A protein surface that mixes charged side chains with exposed hydrophobic ones poses a double problem: a binder must cover the nonpolar patches without stranding charges away from water or a partner. The target here, a GIY-YIG nuclease family protein from the Terrabacteria group, offered such a surface across its helices and strands. All structures and outcomes below were computed, and no affinity was measured.

The target, possibly one domain of the full protein: MTEEAYTYIVRCADGSYYTGWSTDPERRLAAHNSGRGAAYTRARRPVRLVYVERLPTRSAAMRREQSIKRLSRRGKQRLIRAARDAQRGDDAKGG

The starting binder, a nanobody: QVQLVESGGGLVQPGRSLRLSCAASGYTDDILLAAWYRQAPGKQRELVASIIPTGSTSYADSVKGRFTISRDNGKNTVYLQMNSLKPEDTAVYYCNVNGNFYWGQGTQVTVSS

Residues are numbered sequentially along each chain, not by an antibody scheme. Each variant was made from the best design so far, called the parent sequence, and its edits were discarded unless stated otherwise.

## Variant 1: N98D

N98, in the binder's CDR3, made a backbone hydrogen bond with target E26 and rested against L49. If the binder underwent N98D, its complex was predicted to form far less readily. No reliable pose emerged. A new negative charge near the target's glutamate may have been unfavorable in this arrangement.

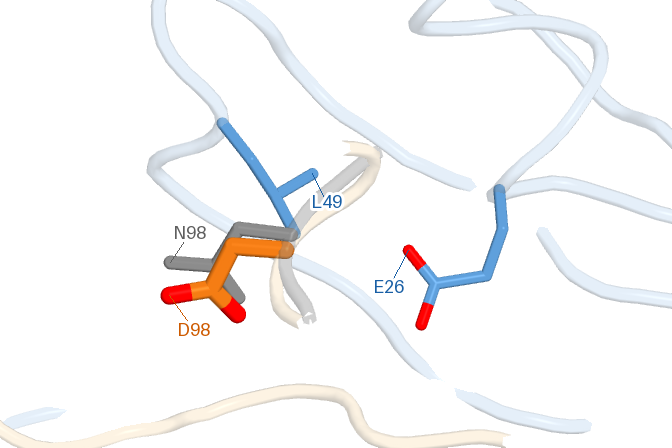
N98D laid onto the parent's pose, with the old side chain gray, the new one orange, and target E26 and L49 blue. The close-ups each come from a single predicted structure, whose polar contacts are dashed; the text counts only contacts that most of the models share.

## Variant 2: A35D

A35, in CDR1, lay against target E26 and shared a backbone hydrogen bond with it. When A35D was introduced, predicted binding held roughly steady. The binder adopted a different pose, in which D35 formed a salt bridge with target R54, apparently exchanging one arrangement for another of similar worth.

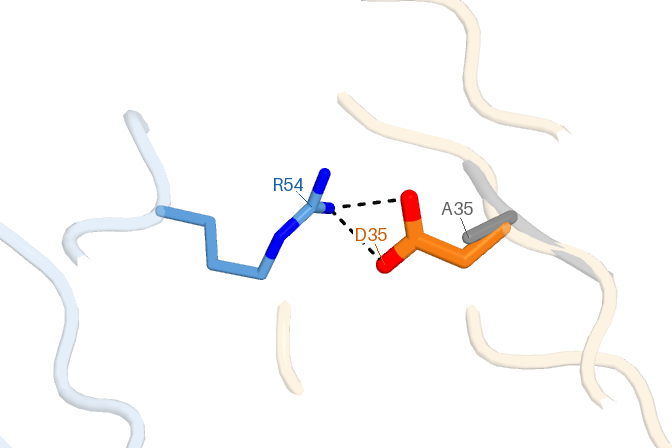
A35D and target R54, with the old binder laid onto the new pose.

## Variant 3: D30P

D30, in CDR1, formed a salt bridge with target R84. With D30P in place, the binder was predicted to outbind the parent sequence by a wide margin, and the edit was carried forward.

P30 nestled against target R84 and Q87, and the pose shifted. Binder D29 took over the bridge to R84, while L32 gained target Y51 and L33 gained target L49. Hydrogen bonds from binder A35, Y37 and R45 were lost. Proline restricts the backbone and offers a nonpolar ring, so it may have settled the loop into a shape that served its neighbors better.

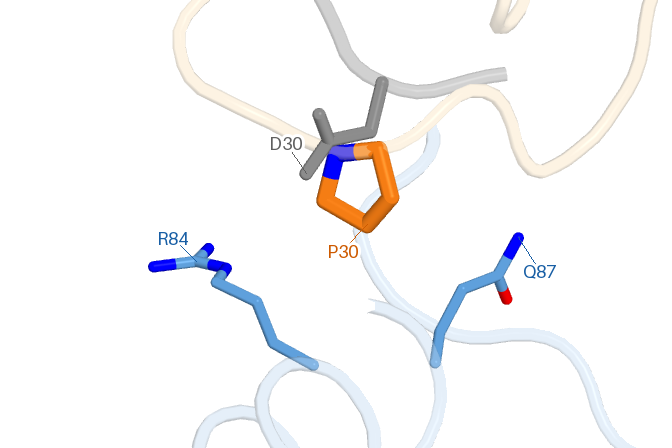
D30P with target R84 and Q87.

## Variant 4: T28G and N98D

T28, in CDR1, grazed target R88, and binder N98 now shared a backbone-to-backbone hydrogen bond with target L49. If the binder underwent T28G and N98D, the complex was expected to form less readily.

D98 kept that bond. Binder G28, D29 and P30 all engaged target R88, and Y27 bonded to target R48, but I52 lost target P25. Added contacts thus did not ensure a better design, and this pair alone could not show which edit was responsible.

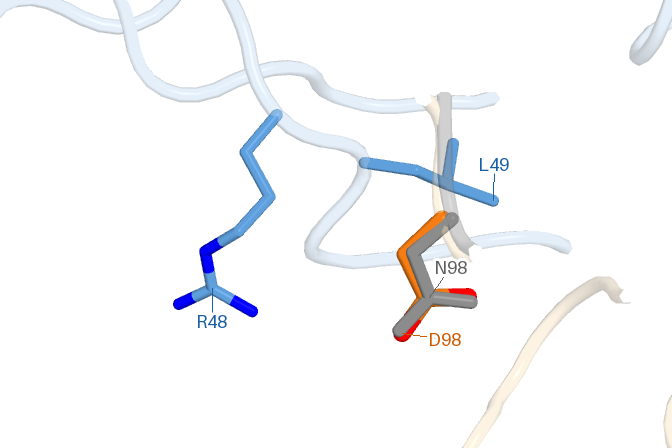
N98D with target R48 and L49.

## Variant 5: I52V

I52, in CDR2, lay against target Y6 and P25. When I52V was introduced, modelled binding declined. Valine, one carbon smaller, kept Y6 but no longer reached P25. Binder P53 and T54 gained contact with target V52 and R54 respectively, which apparently did not compensate in this version of the loop.

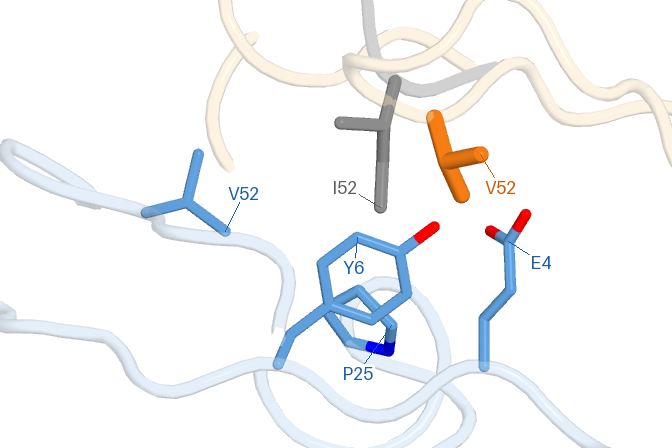
Binder I52V among target E4, Y6, P25 and V52.

## Variant 6: D29P and P53T

D29, in CDR1, bridged target R48 and R84, while P53, in CDR2, only brushed target Q87. With D29P and P53T in place, the binder was predicted to fall far short of the parent sequence.

P29 found no lasting partner, although T53 settled against Q87. The pose shifted, and binder L32, S50 and I52 each lost packing. Removing the charge between the arginines was the likelier cause, but the edits were not separated here.

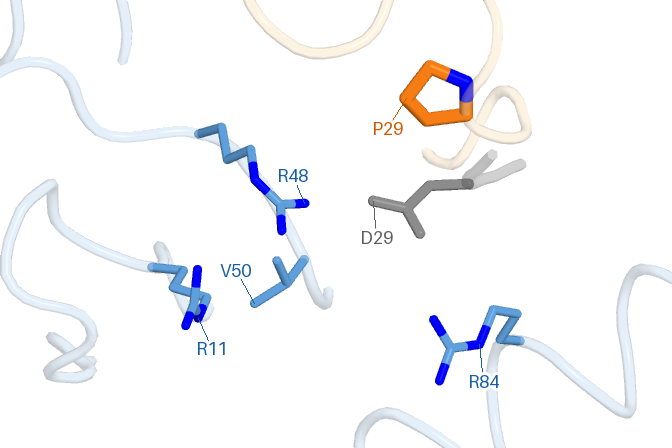
D29P with target R11, R48, V50 and R84.

## Variant 7: P53T

Binder P53 had only its glancing contact with target Q87. If the binder underwent P53T alone, the complex was predicted to form about as readily. T53 lightly touched target V52 and Q87, and binder I52 gained packing against target V52. This tolerance pointed to D29P as the main liability in the preceding pair.

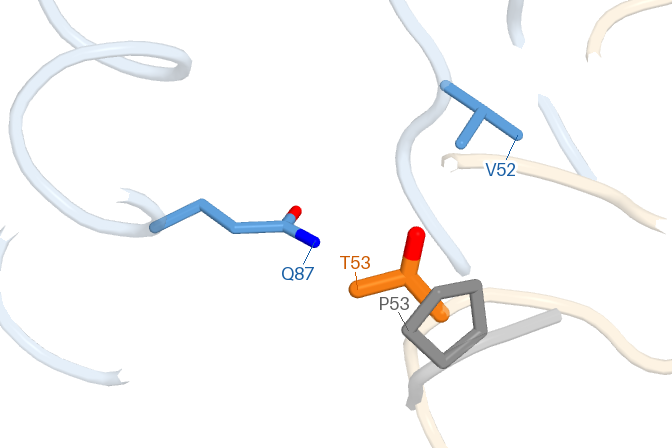
P53T with target V52 and Q87.

## Variant 8: P53S and G99T

Binder P53 skimmed target Q87, and G99, in CDR3, made a backbone hydrogen bond to target N33. When P53S and G99T were introduced, computed binding declined steeply, leaving no trustworthy pose. A branched threonine may not have fitted where glycine had, although a contribution from the serine could not be excluded.

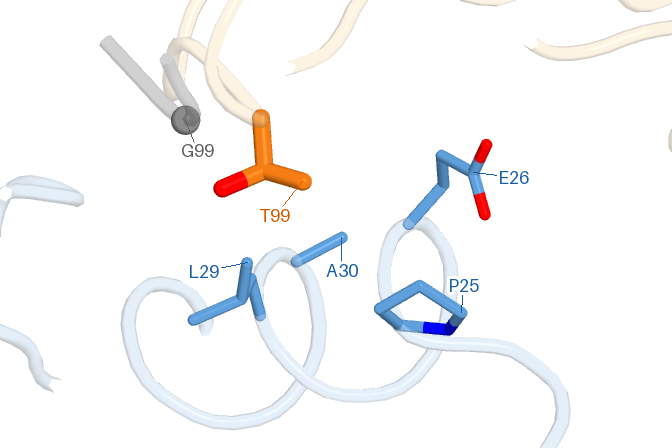
G99T with target P25, E26, L29 and A30.

## Variant 9: D29R and L32P

Binder D29 paired with target R48 and R84, and L32 covered target strand residues L49, V50 and Y51. With D29R and L32P in place, the binder was expected to underperform the parent sequence severely.

It could not be placed with confidence. Either edit might have sufficed: arginine brought positive charge toward positive charges, while proline removed leucine's hydrophobic reach and constrained the loop.

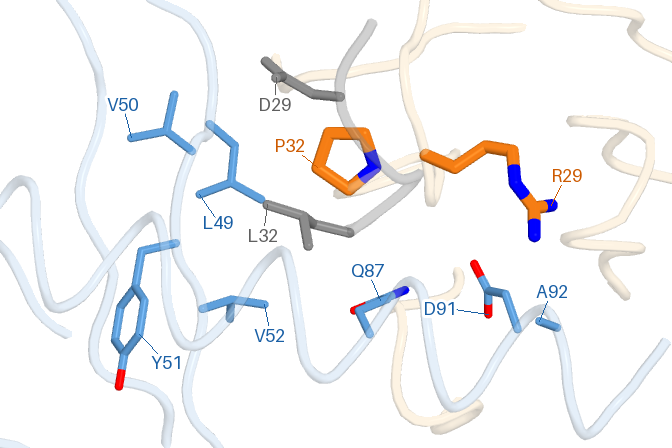
L32P and D29R laid onto the parent's pose, near target L49, V50, Y51, V52, Q87 and D91.

## Variant 10: D29P

The carboxylate of binder D29 linked target R48, on a strand, with R84, on a helix. If the binder underwent D29P alone, the complex was predicted to form far less readily, and no dependable pose was found. Proline had helped at position 30, where a neighbor took over the salt bridge, but here it presumably left the arginines without a partner.

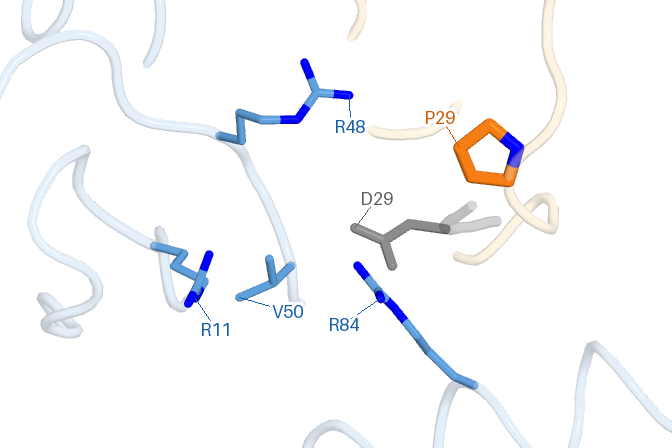
D29P beside target R11, R48, V50 and R84.

## Variant 11: N98D

Binder N98 held target L49 backbone to backbone. When N98D was introduced alone into the parent sequence, now carrying P30, predicted binding declined.

The backbone bond survived. As in variant 4, binder D29 and P30 gained target R88 while I52 lost target P25, so neither those changes nor the decline required T28G. The cost of partly removing a carboxylate from water may have contributed.

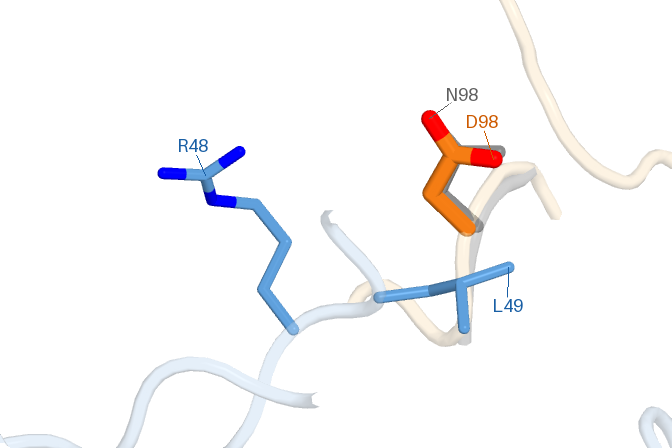
N98D beside target R48 and L49.

## Variant 12: L33M and T54Y

L33, in CDR1, sat against target P25, E26 and L49, and T54, in CDR2, just reached target R54. With L33M and T54Y in place, the binder was predicted to trail the parent sequence by a wide margin.

M33 kept those partners and added target L29, and Y54 leaned on R54. However, the binder's framework lost packing, Y37 against target E26 and L47 against E26 and R27. One or both new side chains may have propped it away from that helix.

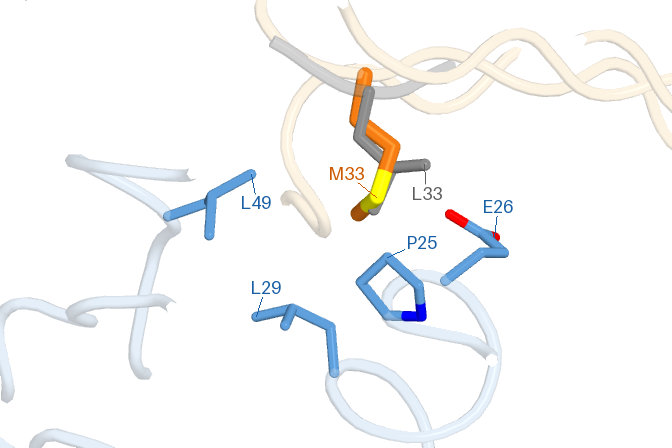
L33M with target P25, E26, L29 and L49.

## Variant 13: D29G and F101D

Binder D29 bridged target R48 and R84, and F101, in CDR3, lay against target N33 and P46. If the binder underwent D29G and F101D, the complex was expected to form far less readily. No credible pose remained. A charge and an aromatic ring had been removed together, so their costs could not be separated.

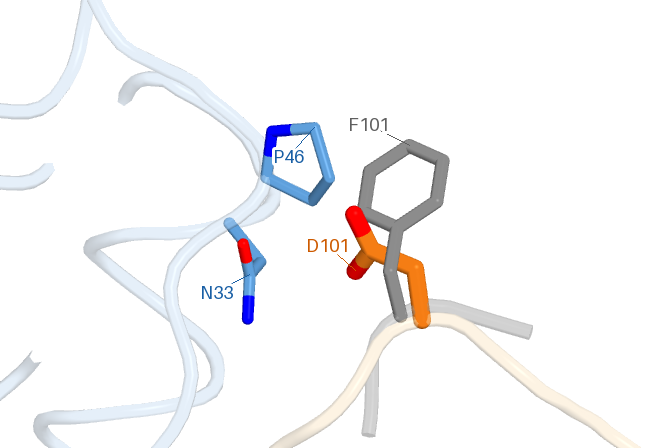
F101D laid onto the parent's pose, with target N33 and P46.

## Variant 14: D29I

Binder D29 supplied negative charge to target R48 and R84. When D29I was introduced, modelled binding declined sharply, and the pose became uncertain. Isoleucine lacks proline's backbone constraint yet fared similarly, which suggested that the missing carboxylate was the shared problem.

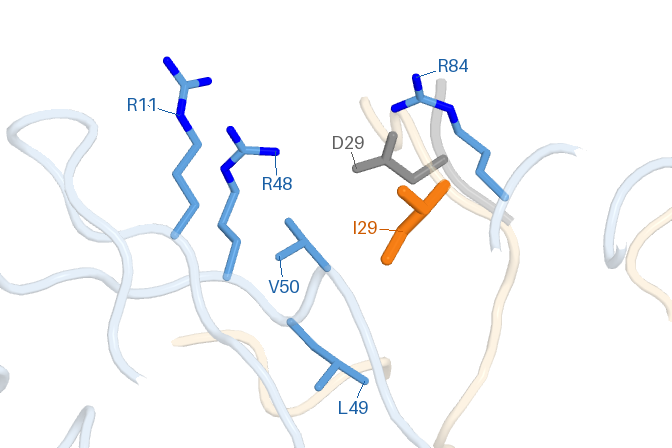
D29I with target R11, R48, L49, V50 and R84.

## Variant 15: G99W

Binder G99 met target N33 through a backbone hydrogen bond. With G99W in place, the binder was predicted to underperform the parent sequence greatly. No convincing pose was obtained. The site probably had no room for an indole ring, or the loop needed a conformation that favors glycine, and either reading also fitted variant 8.

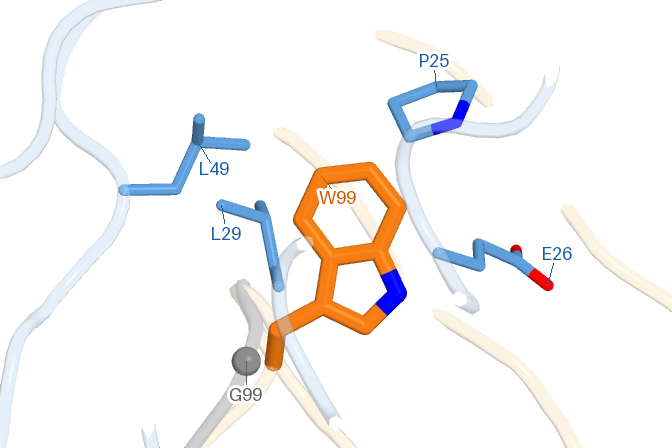
G99W with target P25, E26, L29 and L49.

## Variant 16: I52V and P53T

Binder I52 contacted target Y6 and P25, and P53 grazed target Q87. If the binder underwent I52V and P53T together, the complex was predicted to form more readily. Both edits were carried forward.

The new valine lay against target Y6 and V52, while T53 only brushed Q87. Alone, I52V had been harmful and P53T neutral, so the gain belonged to the combination. Replacing proline may have freed the loop to seat the shorter side chain, though the contacts did not fully explain the result.

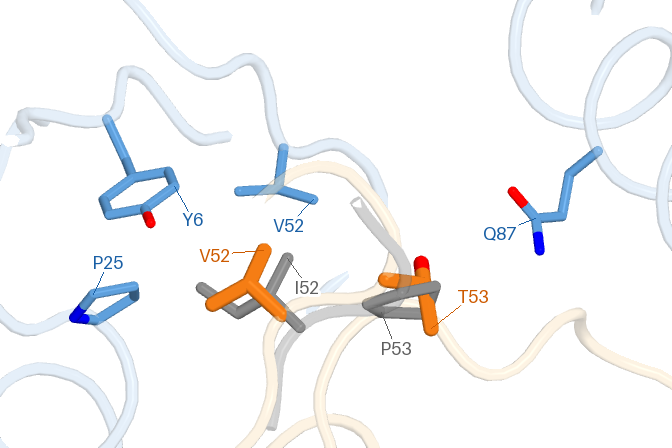
Binder I52V and P53T with target Y6, P25, V52 and Q87.

## Variant 17: N98D and F101N

Binder N98 bonded to the backbone of target L49, and F101 covered target N33 and P46. When N98D and F101N were introduced into the new parent sequence, computed binding declined steeply.

The pose shifted. D98 traded its backbone bond with L49 for one with target E26, N101 made only faint contacts, and binder Y37 and L47 lost interactions with the E26 helix. Losing the aromatic ring may have loosened CDR3, but neither edit was tested alone on this parent.

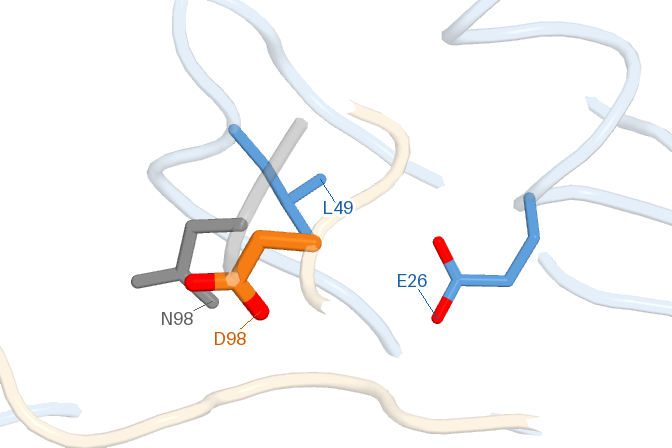
N98D with target E26 and L49.

## Variant 18: T28G and N98D

Binder T28 had no persistent contact, and N98 retained its backbone bond to target L49. With T28G and N98D in place, the binder was predicted roughly to match the parent sequence.

D98 kept the bond, G28 and P30 engaged target R88, and T53 bonded to target Q87. Binder D29 exchanged target R48 for R88. The same pair had been harmful in variant 4, so its cost apparently depended on the CDR2 sequence.

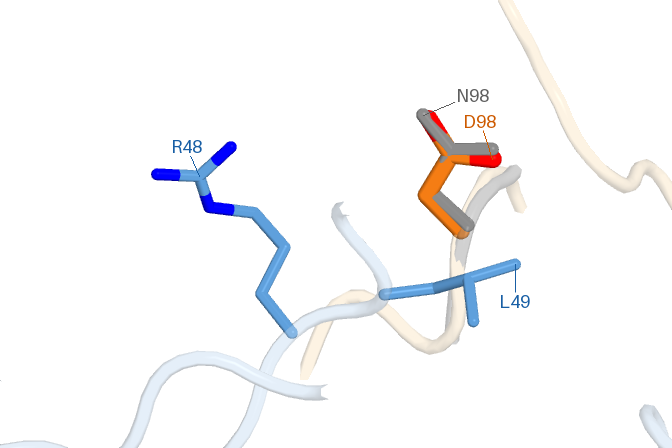
N98D near target R48 and L49.

## Variant 19: D29P and F101N

Binder D29 still paired with target R48 and R84, and F101 rested on target N33 and P46. If the binder underwent D29P and F101N, the complex was expected to form far less readily.

P29 scarcely reached R48, and N101 had no stable partner. New hydrogen bonds from binder I31 and S56 did not make up the difference. The lost salt bridges probably mattered again, while the share due to F101N remained unknown.

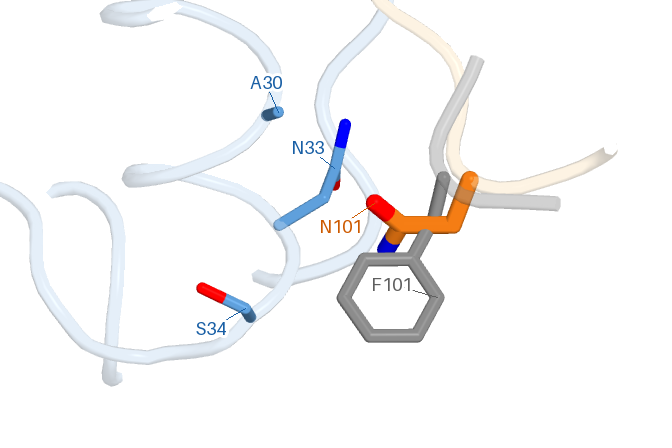
F101N with target A30, N33 and S34, the old binder laid onto the new pose.

## What the predictions favored

The best design overall was variant 16, carrying D30P, I52V and P53T. Its interface was modelled with confidence, and it was predicted to bind far better than the starting nanobody.

Its sequence: QVQLVESGGGLVQPGRSLRLSCAASGYTDPILLAAWYRQAPGKQRELVASIVTTGSTSYADSVKGRFTISRDNGKNTVYLQMNSLKPEDTAVYYCNVNGNFYWGQGTQVTVSS

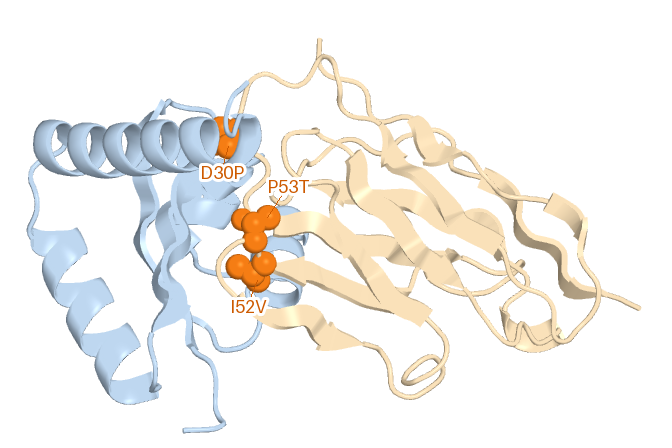
The whole final complex, with the target pale blue, the binder pale orange, and side chains that differ from the start as orange spheres.

In CDR1, the predictions favored aspartate at 29 between target R48 and R84, proline at 30 against R84 and Q87, and leucines at 32 and 33 over the patch around target L49. In CDR2, they favored a hydrophobic residue at 52 against target Y6, with valine preferred only alongside threonine at 53. In CDR3, they favored neutral asparagine at 98 and glycine at 99 for backbone bonds to target L49 and N33, and probably an aromatic ring at 101, although that position was never edited alone. The binder's framework also took part, with Y37 and L47 against target E26 and R71 paired with target D91.

The predictions argued most clearly against removing the negative charge at binder position 29 or adding bulk at 99. They also disfavored methionine at 33 combined with tyrosine at 54, and no variant with aspartate at 98 did better than match its parent sequence.